# Fitting an antibody to the charged face of an acylphosphatase

A lone phenylalanine sits in a loop of the target site, with lysines and arginines spread around it. The protein is an acylphosphatase from Phlebobranchia, and the binder was an antibody Fv. All structures were modelled, and whether a change strengthened, weakened or preserved binding was decided by computation, not measurement.

Target sequence: MGSIKKLNFEVCGKVQGVFFRKHTKKTCDKHGVAGWVLNTKGGTVQGFLEGSQQSVSKVKNWLKSVGSPKSRIDKCTFYNECTVDTKSLTQFSIITEKTEVERRTFKT

Starting heavy and light chains, each numbered sequentially: VH: EVQLQQSGAEVVRSGASVKLSCTASGFTGSEHQEHWVKQRPEKGLEWIGWIDDDGDEHYVPKFQGKATMTADTSSNTAYLQLSSLTSEDTAVYYCNATPPGGIPGFAYWGQGTLVTVSA VL: DIVMTQSQKFMSTSVGDRVSITCKASQNVRRYLAWYQQKPGQSPKLMIYSASSRYTGVPDRFTGSGSGTDFTLTISNMQSEDLADYFCQQDFGTHSTFGAGTKLELK

Here is the predicted structure of the unmutated complex.
């Protein structure tokens, strides 16, 4: 059993309206990474990753350099990066405006 | 073959509302996003916003409160509702879709729906 | 919002001519620029994407060029079916915007 990596991310550029969140979920599901992703009002994409160091590293590289086919990544920032013993999430979720109120109680 | 079929022309009274439809066929897969564009001869093309199959929607500020986009994924139909109509809303309204596979630009356009607002 | 300016509203041309339509962005849009053709009573048709890439079925006589703020659509050996309105569009910013268009007319 390996250590669990946790982090937040924010991606700037042409990242909304380009299926970025769907492709983030596909990438996370492929590598077994849990977390969430949303569109911000400021035009960026924010999210959270939780998984093995190796899997999270693959998702980080995708977020920095690949993105969805129509996207343009101008900047990608990772923060609150730490290592824990156990995962708190079991899946990767896309957060919409409908679930924004519920998200306020979900702090990681 | 991708096709977007829009509802027919509308003549409506000032102050009323109208709901336009756009039905897609020939798309495969799940990455459907619909855009709406307004065209007036002297004002050109104005992008209204988009709605996607994740339930997210985006409007340019000018159309917030004026336009409401919805979608019915079971029928592949997107809707544009325009409220509190004025003469400035008389225009042709196009739906368009972004192609799967990442080609930028609006490759697929509906035939347009003329909305005429009468006094 | 990013303003797209097509300085020529009308251009007179003849079959066989080389025609250049210009488009200027109010800020750097890199190569996020598309060109559309629109004929009376028809929807716009995508001609060029990513500044210089021809969309499927677009004849080789249509060439897009430029990057940043200054863009050109060139039609070599102009044909009668090329008489139309031509619009540029930027897709760099949060809000996509269009130029006002350039109409090609016969001399």
């Amino acid at each position: 059993m390996g250590s669990i990596k946790k982090l937040n991310f924010e991606v700037c550029g042409k990242v909304q309206g380009v299926f970025f969140r769907k492709h983030t979920k596909k990438t996370c599901d492929k590598h077994g990474v849990a977390g969430w992703v949303l569109n911000t009002k400021g035009g960026t994409v924010q999210g959270f990753l939780e998984g093995s160091q190796q899997s999270v590293s693959k998702v980080k590289n995708w977020l920095k350099s690949v993105g969805s086919p129509k996207s343009r990544i101008d900047k990608c920032t990772f923060y609150n990066e730490c290592t824990v013993d156990t995962k708190s999430l079991t899946q990767f979720s896309i957060i919409t405006e409908k679930t924004e109120v519920e998200r306020r109680t979900f702090k990681t | 073959e991708v096709q977007l079929q829009q509802s027919g022309a509308e003549v409506v009274r000032s102050g009323a509302s109208v709901k336009l439809s756009c039905t897609a066929s020939g798309f495969t897969g799940s990455e459907h996003q619909e855009h709406w564009v307004k065209q007036r001869p002297e004002k050109g093309l104005e992008w209204i916003g988009w709605i996607d199959d994740d339930g997210d929607e985006h409007y340019v500020p000018k159309f917030q409160g004026k336009a409401t986009m919805t979608a019915d994924t079971s029928s592949n139909t997107a809707y544009l509702q325009l409220s509190s109509l004025t003469s400035e809303d008389t225009a042709v309204y196009y739906c368009n879709a972004t192609p799967p596979g990442g080609i930028p630009g609006f490759a697929y356009w509906g035939q347009g729906t003329l909305v005429t607002v009468s006094a | 919002d990013i303003v797209m300016t097509q300085s020529q509203k009308f251009m007179s041309t003849s079959v066989g001519d080389r025609v250049s339509i210009t488009c200027k962005a109010s800020q750097n849009v890199r190569r996020y620029l598309a060109w559309y053709q629109q004929k009376p009573g028809q929807s716009p048709k995508l001609m060029i994407y990513s500044a210089s890439s021809r969309y499927t079925g677009v004849p080789d006589r249509f060439t897009g060029s430029g990057s940043g703020t200054d863009f050109t659509l060139t039609i070599s050996n102009m044909q009668s079916e090329d008489l139309a309105d031509y619009f540029c569009q930027q897709d760099f910013g949060t809000h996509s915007t269009f130029g006002a268009g350039t109409k090609l007319e016969l001399k």

In the starting model, the heavy-chain loops gathered around the target's Phe19, the helix bearing Arg21, Lys22 and Lys26, and the loop at Lys70. The light chain met the target's Lys14 and Arg72. Each variant was built on, and compared with, the best design so far, called the reference.

## Around the target's lysines

The first variant was heavy-chain S30T/T98S. Ser30 had made a backbone hydrogen bond to the target's Lys22, while Thr98 grazed Phe19 and Lys70. The pair left predicted affinity about the same and was not kept. Thr30 had no steady contact and Ser98 only brushed Lys70, suggesting that the lost hydrogen bond had contributed little.

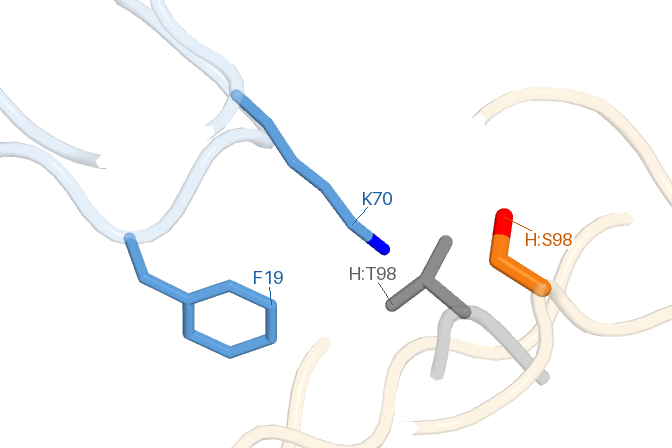
Heavy-chain T98S beside Phe19 and Lys70, with the old side chain gray, the new one orange and target residues blue. In every panel, a dashed line is a polar contact in that particular model; the discussion ignores those that don't recur across predictions.

Light-chain D91N neutralized an aspartate that formed a salt bridge with the target's Lys14. Predicted binding showed no real departure from the reference, which stayed in place. Asn91 hardly reached Lys14, but heavy-chain Asp54 gained a salt bridge to the target's Lys22 and heavy-chain Thr98 a hydrogen bond to Lys70, perhaps offsetting the loss.

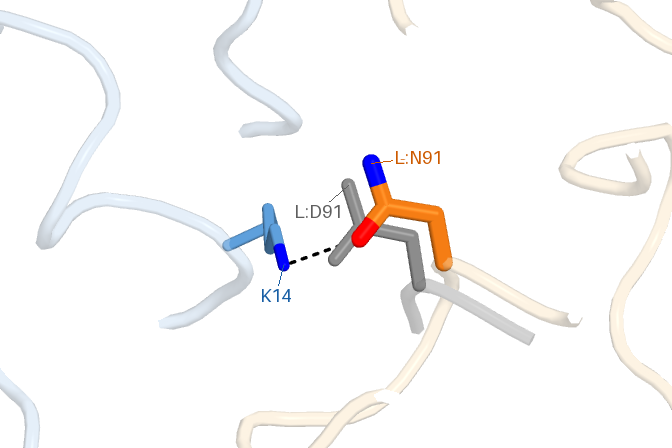
Light-chain D91N and the target's Lys14.

In heavy-chain E57T/G102A, the outgoing glutamate had no steady contact and the glycine just skimmed the target's Lys70. This variant likely won on modelled binding and became the reference. Thr57 hydrogen-bonded to the target's Glu97, and Ala102 rested against Pro69. Removing a negative charge near Glu97 and adding a methyl group beside a proline could both have helped.

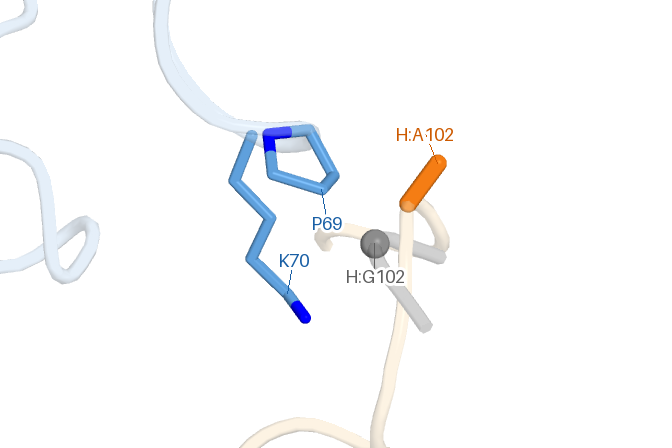
Heavy-chain G102A with the target's Pro69 and Lys70.

## The helix and the neighboring loops

Next came heavy-chain D54Y/P100E/G101T with light-chain S96D. Asp54 had lain against the target's Thr96, Pro100 had grazed Lys70, and Gly101 had bonded to Lys70 through its backbone. Ser96 had no steady partner. Together the changes raised predicted affinity, and all were carried forward.

Tyr54 spread across the target's Lys22, Ile94 and Thr96. Glu100 leaned on Phe19 and Lys22 and formed salt bridges with Lys22 and Lys26, while light-chain Asp96 paired with Lys14. Thr101 made no steady contact in this model. Acids facing lysines and a ring covering nonpolar surface plausibly explained the gain, though no single change could be credited.

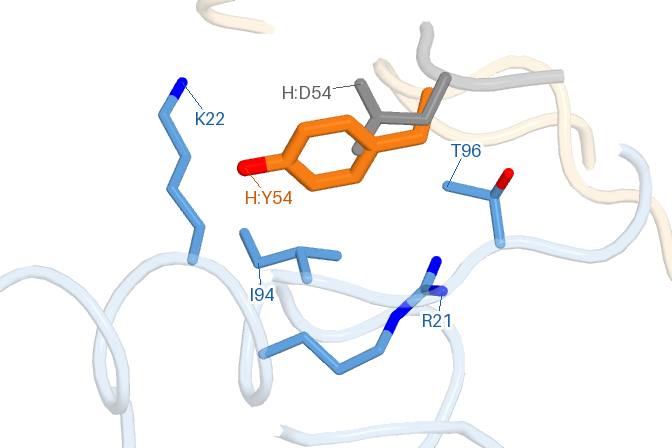
Heavy-chain D54Y among the target's Arg21, Lys22, Ile94 and Thr96.

Heavy-chain Q33I/A102E replaced a glutamine that packed against the target's Gly17 and Phe19 and hydrogen-bonded to the Gly17 backbone, along with an alanine that now only brushed Lys70. The computed result was an improvement, making this the reference. Ile33 kept the packing without the hydrogen bond, and Glu102 lay against the target's Pro69. A nonpolar neighbor may have suited Phe19, and extra negative charge may have suited this basic face, although Glu102 formed no salt bridge.

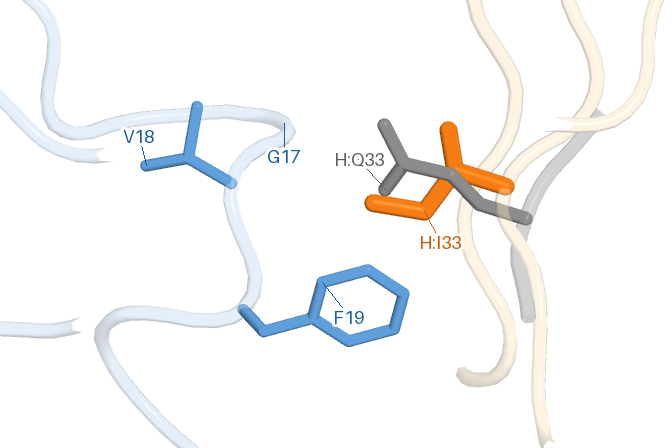
Heavy-chain Q33I beside the target's Gly17, Val18 and Phe19.

Heavy-chain T98V swapped a hydroxyl for a methyl on a residue packed against the target's Lys70. Valine was predicted to win on binding and was kept. It held the same contact, and heavy-chain Tyr54 regained its packing on the target's Lys22. Since serine had brought no gain here in the earlier pair, the likely preference was for a nonpolar surface against the lysine's hydrocarbon stem.

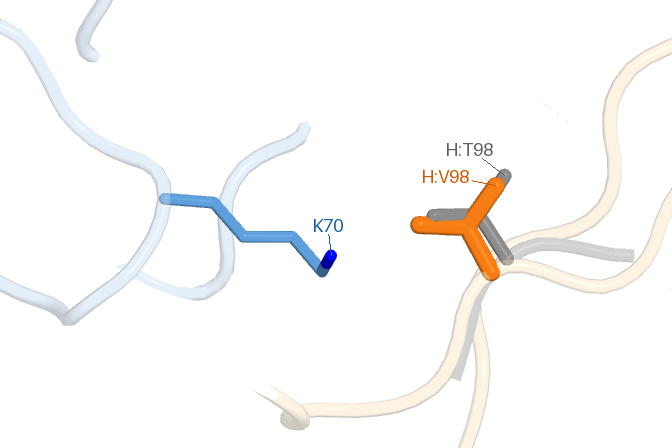
Heavy-chain T98V and the target's Lys70.

## Near Arg21, Phe19 and Lys70

Heavy-chain H32Y/D56K changed a histidine that skimmed the target's Phe19 and an aspartate that formed a salt bridge with Arg21. That aspartate also packed against the target's Thr96 and Glu97 and hydrogen-bonded to the Glu97 backbone, despite their like charges. Predicted affinity fell sharply, and the variant was dropped.

Tyr32 still only skimmed Phe19, while Lys56 traded the aspartate's contacts for a hydrogen bond to the target's Gln16. The antibody shifted, and heavy-chain Ile103 lost its backbone bond to Lys70. Placing a positive charge near Arg21 was a plausible cause.

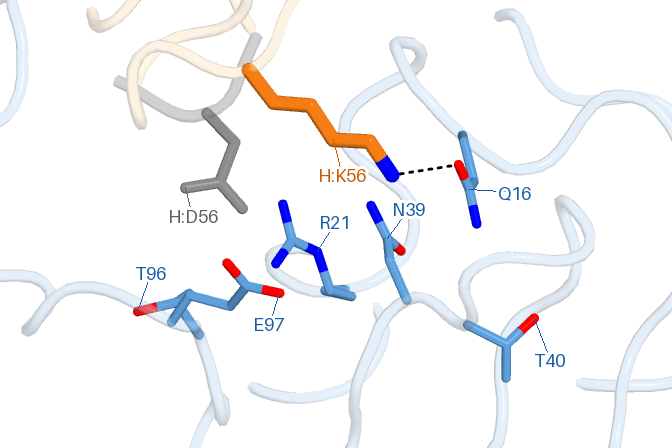
Heavy-chain D56K with the target's Gln16, Arg21, Asn39, Thr40, Thr96 and Glu97.

Heavy-chain H32Y was then tested alone, again replacing the histidine at the edge of the target's Phe19. Computed binding stayed about level, and His32 was retained. The tyrosine made the same glancing contact, which pointed to D56K as the source of the previous loss.

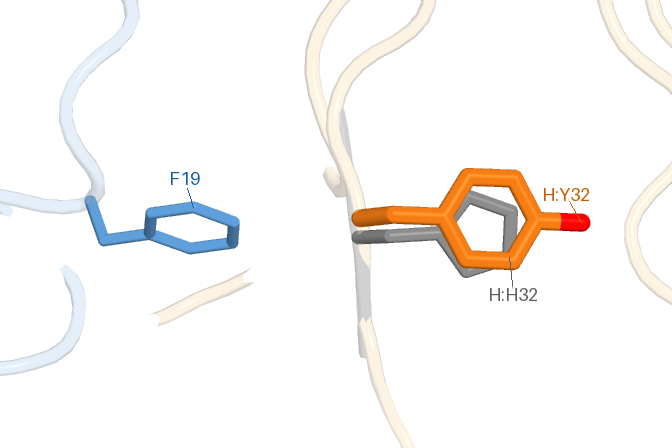
Heavy-chain H32Y next to the target's Phe19.

Another variant combined heavy-chain D56E/P99E/I103V with light-chain D96Y. Asp56 had held the target's Arg21, Pro99 had grazed Phe19 and Lys70, Ile103 had made its backbone bond to Lys70, and Asp96 had paired with Lys14. The set likely lost on modelled binding and was discarded.

Glu56 preserved the Arg21 salt bridge, and Glu99 and Val103 both bonded to Lys70 through their backbones. Tyr96, however, exchanged the Lys14 salt bridge for packing and a hydrogen bond, and heavy-chain Ile33 came away from the target's Gly17 and Phe19. Either loss could have mattered, as could the longer acid at position 56.

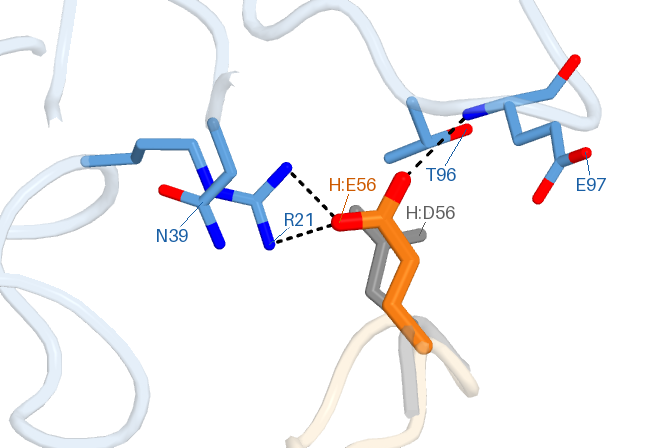
Heavy-chain D56E with the target's Arg21, Asn39, Thr96 and Glu97.

On its own, heavy-chain I103V trimmed the residue whose backbone bonded to the target's Lys70. Predicted affinity was essentially unchanged, so the isoleucine stayed. Valine made the same bond, as expected for a main-chain contact, and probably had not driven the preceding decline.

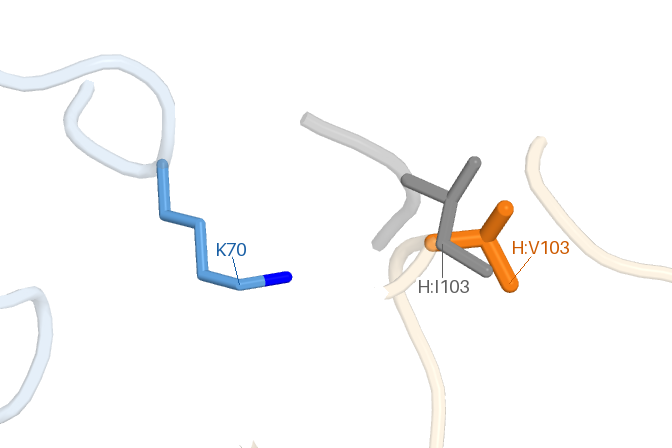
Heavy-chain I103V and the target's Lys70.

## The light chain at Arg72

Light-chain F92E put an acid in place of a phenylalanine that packed against the target's Arg72 and bonded to it through the backbone. Predicted binding declined, and the change was rejected. Glu92 kept the backbone bond and added a salt bridge to Arg72, but the packing disappeared, as did the bridge from heavy-chain Glu100 to the target's Lys26. An aromatic ring can lie favorably against arginine, and here that seemed worth more than a charge pair competing with water.

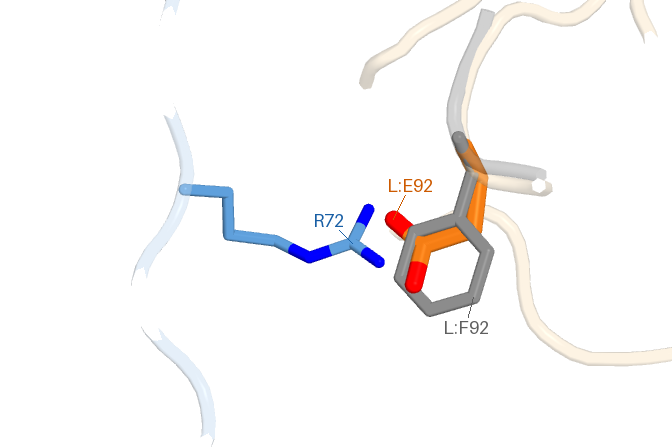
Light-chain F92E and the target's Arg72.

## Across the heavy-chain loops

Heavy-chain H32L/D56Y/T57Y/T101Q touched all three loops. His32 had skimmed the target's Phe19, Asp56 had paired with Arg21, Thr57 had by now only brushed Glu97, and Thr101 had made a backbone bond to Lys70. This variant was predicted to lose by a wide margin and was set aside.

Tyr56 packed against the target's Arg21 and Asn39 with no salt bridge, and Tyr57 reached Lys107. Leu32 and Gln101 merely grazed Phe19 and Lys26, respectively. The antibody shifted, and the backbone bonds to Lys70 from heavy-chain positions 101 and 103 vanished. The added bulk apparently could not make up for the lost polar contacts.

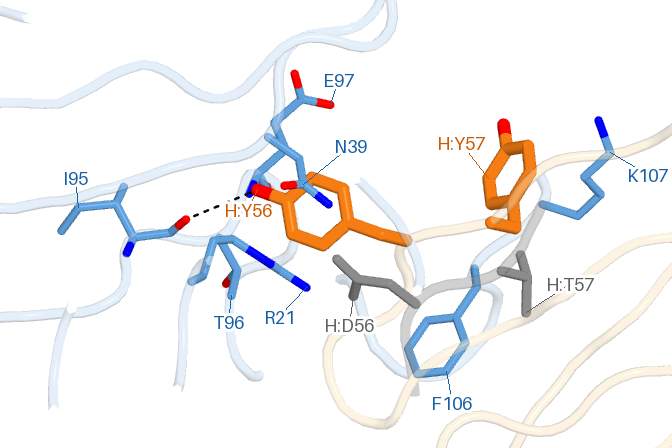
Heavy-chain D56Y/T57Y with target residues including Arg21, Asn39, Thr96, Glu97 and Lys107.

Heavy-chain P104G loosened the loop at a proline that hardly touched the target's Lys70. Predicted affinity held roughly steady, and the reference stood. Glycine was just as peripheral, suggesting that the proline's rigidity was not essential.

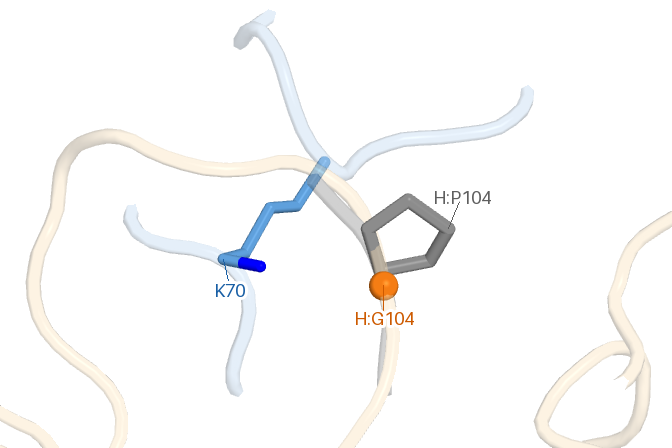
Heavy-chain P104G near the target's Lys70.

Heavy-chain W50R/E100L replaced a tryptophan lying on the target's Gln16 and Gly17, and the glutamate that covered Phe19 and paired with Lys22 and Lys26. Computed binding dropped steeply, and neither change was kept. Arg50 still touched Gly17 and bonded to the Gln16 backbone, but it brought positive charge close to the target's Lys14. Leu100 packed against Phe19, Lys22 and His23 without salt bridges. Both changes made the binder more positive against a basic surface, so either may have hurt.

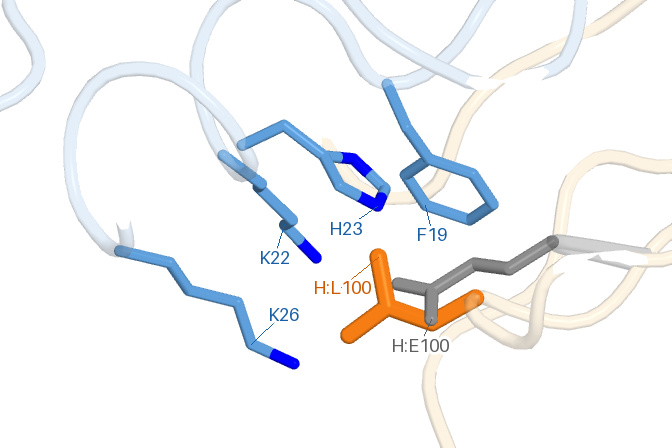
Heavy-chain E100L with the target's Phe19, Lys22, His23 and Lys26.

## The acids facing the helix

Heavy-chain E31M/D56F exchanged the acids paired with the target's Lys22 and Arg21 for nonpolar residues. The variant likely lost heavily on modelled binding and went no further. Met31 packed against Lys22, and Phe56 turned toward the target's Gln16 and Asn39. Packing appeared to be a poor substitute for these salt bridges, though the changes were not separated.

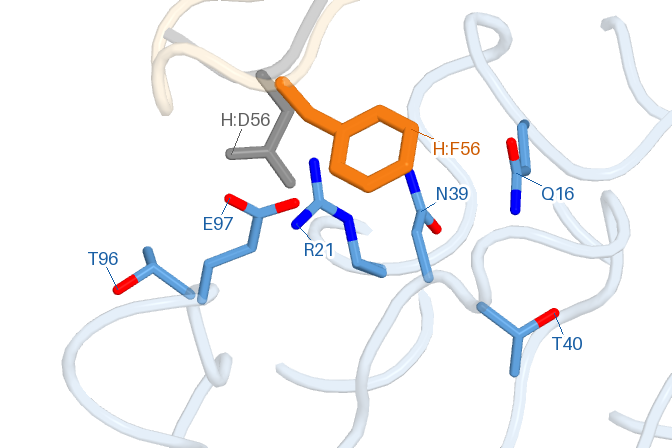
Heavy-chain D56F with the target's Gln16, Arg21, Asn39, Thr40, Thr96 and Glu97.

Heavy-chain D53E lengthened an acid resting against the target's Phe19. It raised predicted affinity and became the reference. Glu53 stayed on Phe19, while heavy-chain Tyr54 moved its packing from the target's Lys22 to Arg21, and heavy-chain Glu100 lost its bridge to Lys26. The extra methylene may have fitted the ring better, but the contacts did not clearly explain the gain.

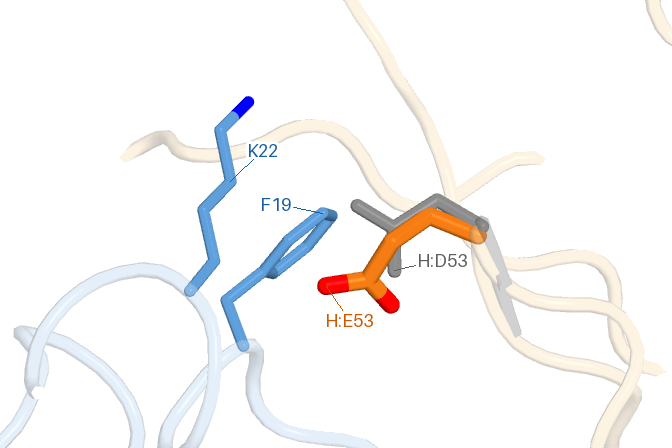
Heavy-chain D53E beside the target's Phe19 and Lys22.

Heavy-chain D56G removed the side chain that held the target's Arg21 and the Glu97 backbone. Predicted binding declined, so the aspartate remained. Gly56 had no steady contact, and the return of heavy-chain Glu100's bridge to Lys26 did not compensate. As the only isolated change at position 56, this was the clearest evidence that the aspartate itself contributed.

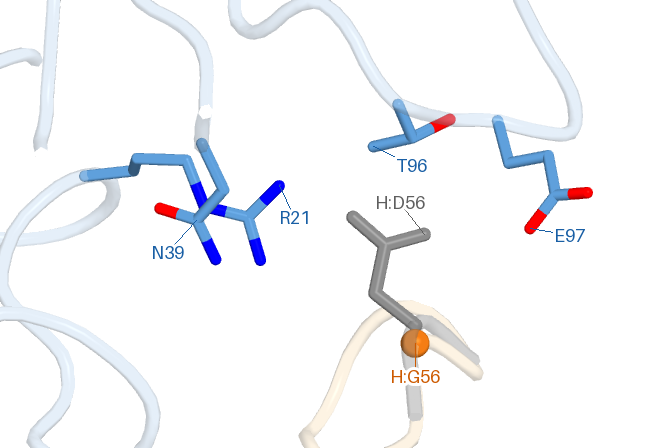
Heavy-chain D56G with the target's Arg21, Asn39, Thr96 and Glu97.

## What this surface favors

The best design was the reference left by heavy-chain D53E. It carried heavy-chain Q33I/D53E/D54Y/E57T/T98V/P100E/G101T/G102E and light-chain S96D. Its interface was modelled with confidence, and it was predicted to bind far better than the starting antibody.

Final sequences: VH: EVQLQQSGAEVVRSGASVKLSCTASGFTGSEHIEHWVKQRPEKGLEWIGWIDEYGDTHYVPKFQGKATMTADTSSNTAYLQLSSLTSEDTAVYYCNAVPETEIPGFAYWGQGTLVTVSA VL: DIVMTQSQKFMSTSVGDRVSITCKASQNVRRYLAWYQQKPGQSPKLMIYSASSRYTGVPDRFTGSGSGTDFTLTISNMQSEDLADYFCQQDFGTHDTFGAGTKLELK

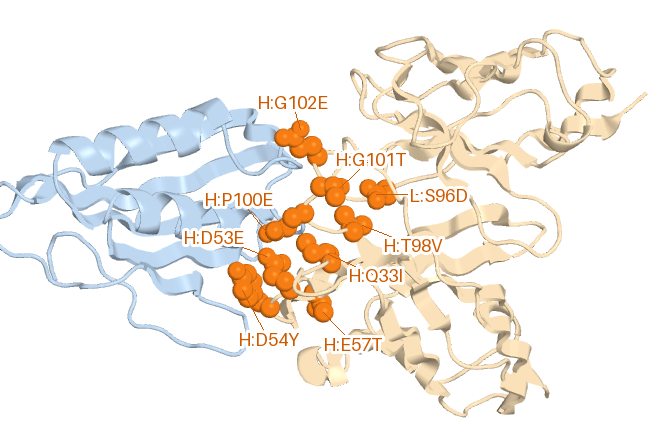
The final complex, with the target pale blue, the binder pale orange and side chains that differ from the start as orange spheres.

The predictions favor acids facing the target's basic residues: heavy-chain Asp52 and Asp56 at Arg21, heavy-chain Glu31 and Glu100 at Lys22, and light-chain Asp96 at Lys14. Asp56 has the strongest support, since every variant that replaced it fared worse, including the combination that used glutamate.

Between those charges, the models favor packing. Heavy-chain Trp50 and Ile33 cover the target's Gln16-to-Phe19 loop, with Glu53 also against Phe19. Heavy-chain Tyr54 spans the target's Arg21, Ile94 and Thr96. The target's Lys70 takes a small nonpolar side chain at heavy-chain position 98, plus backbone bonds from positions 101 and 103. Heavy-chain positions 32, 103 and 104 tolerated the single side-chain swaps tried.

The predictions argue against adding positive charge near the target's Arg21 or Lys14, and against trading paired acids for nonpolar bulk. Yet not every basic residue calls for an acid: at the target's Arg72, they favor keeping the aromatic ring of light-chain Phe92.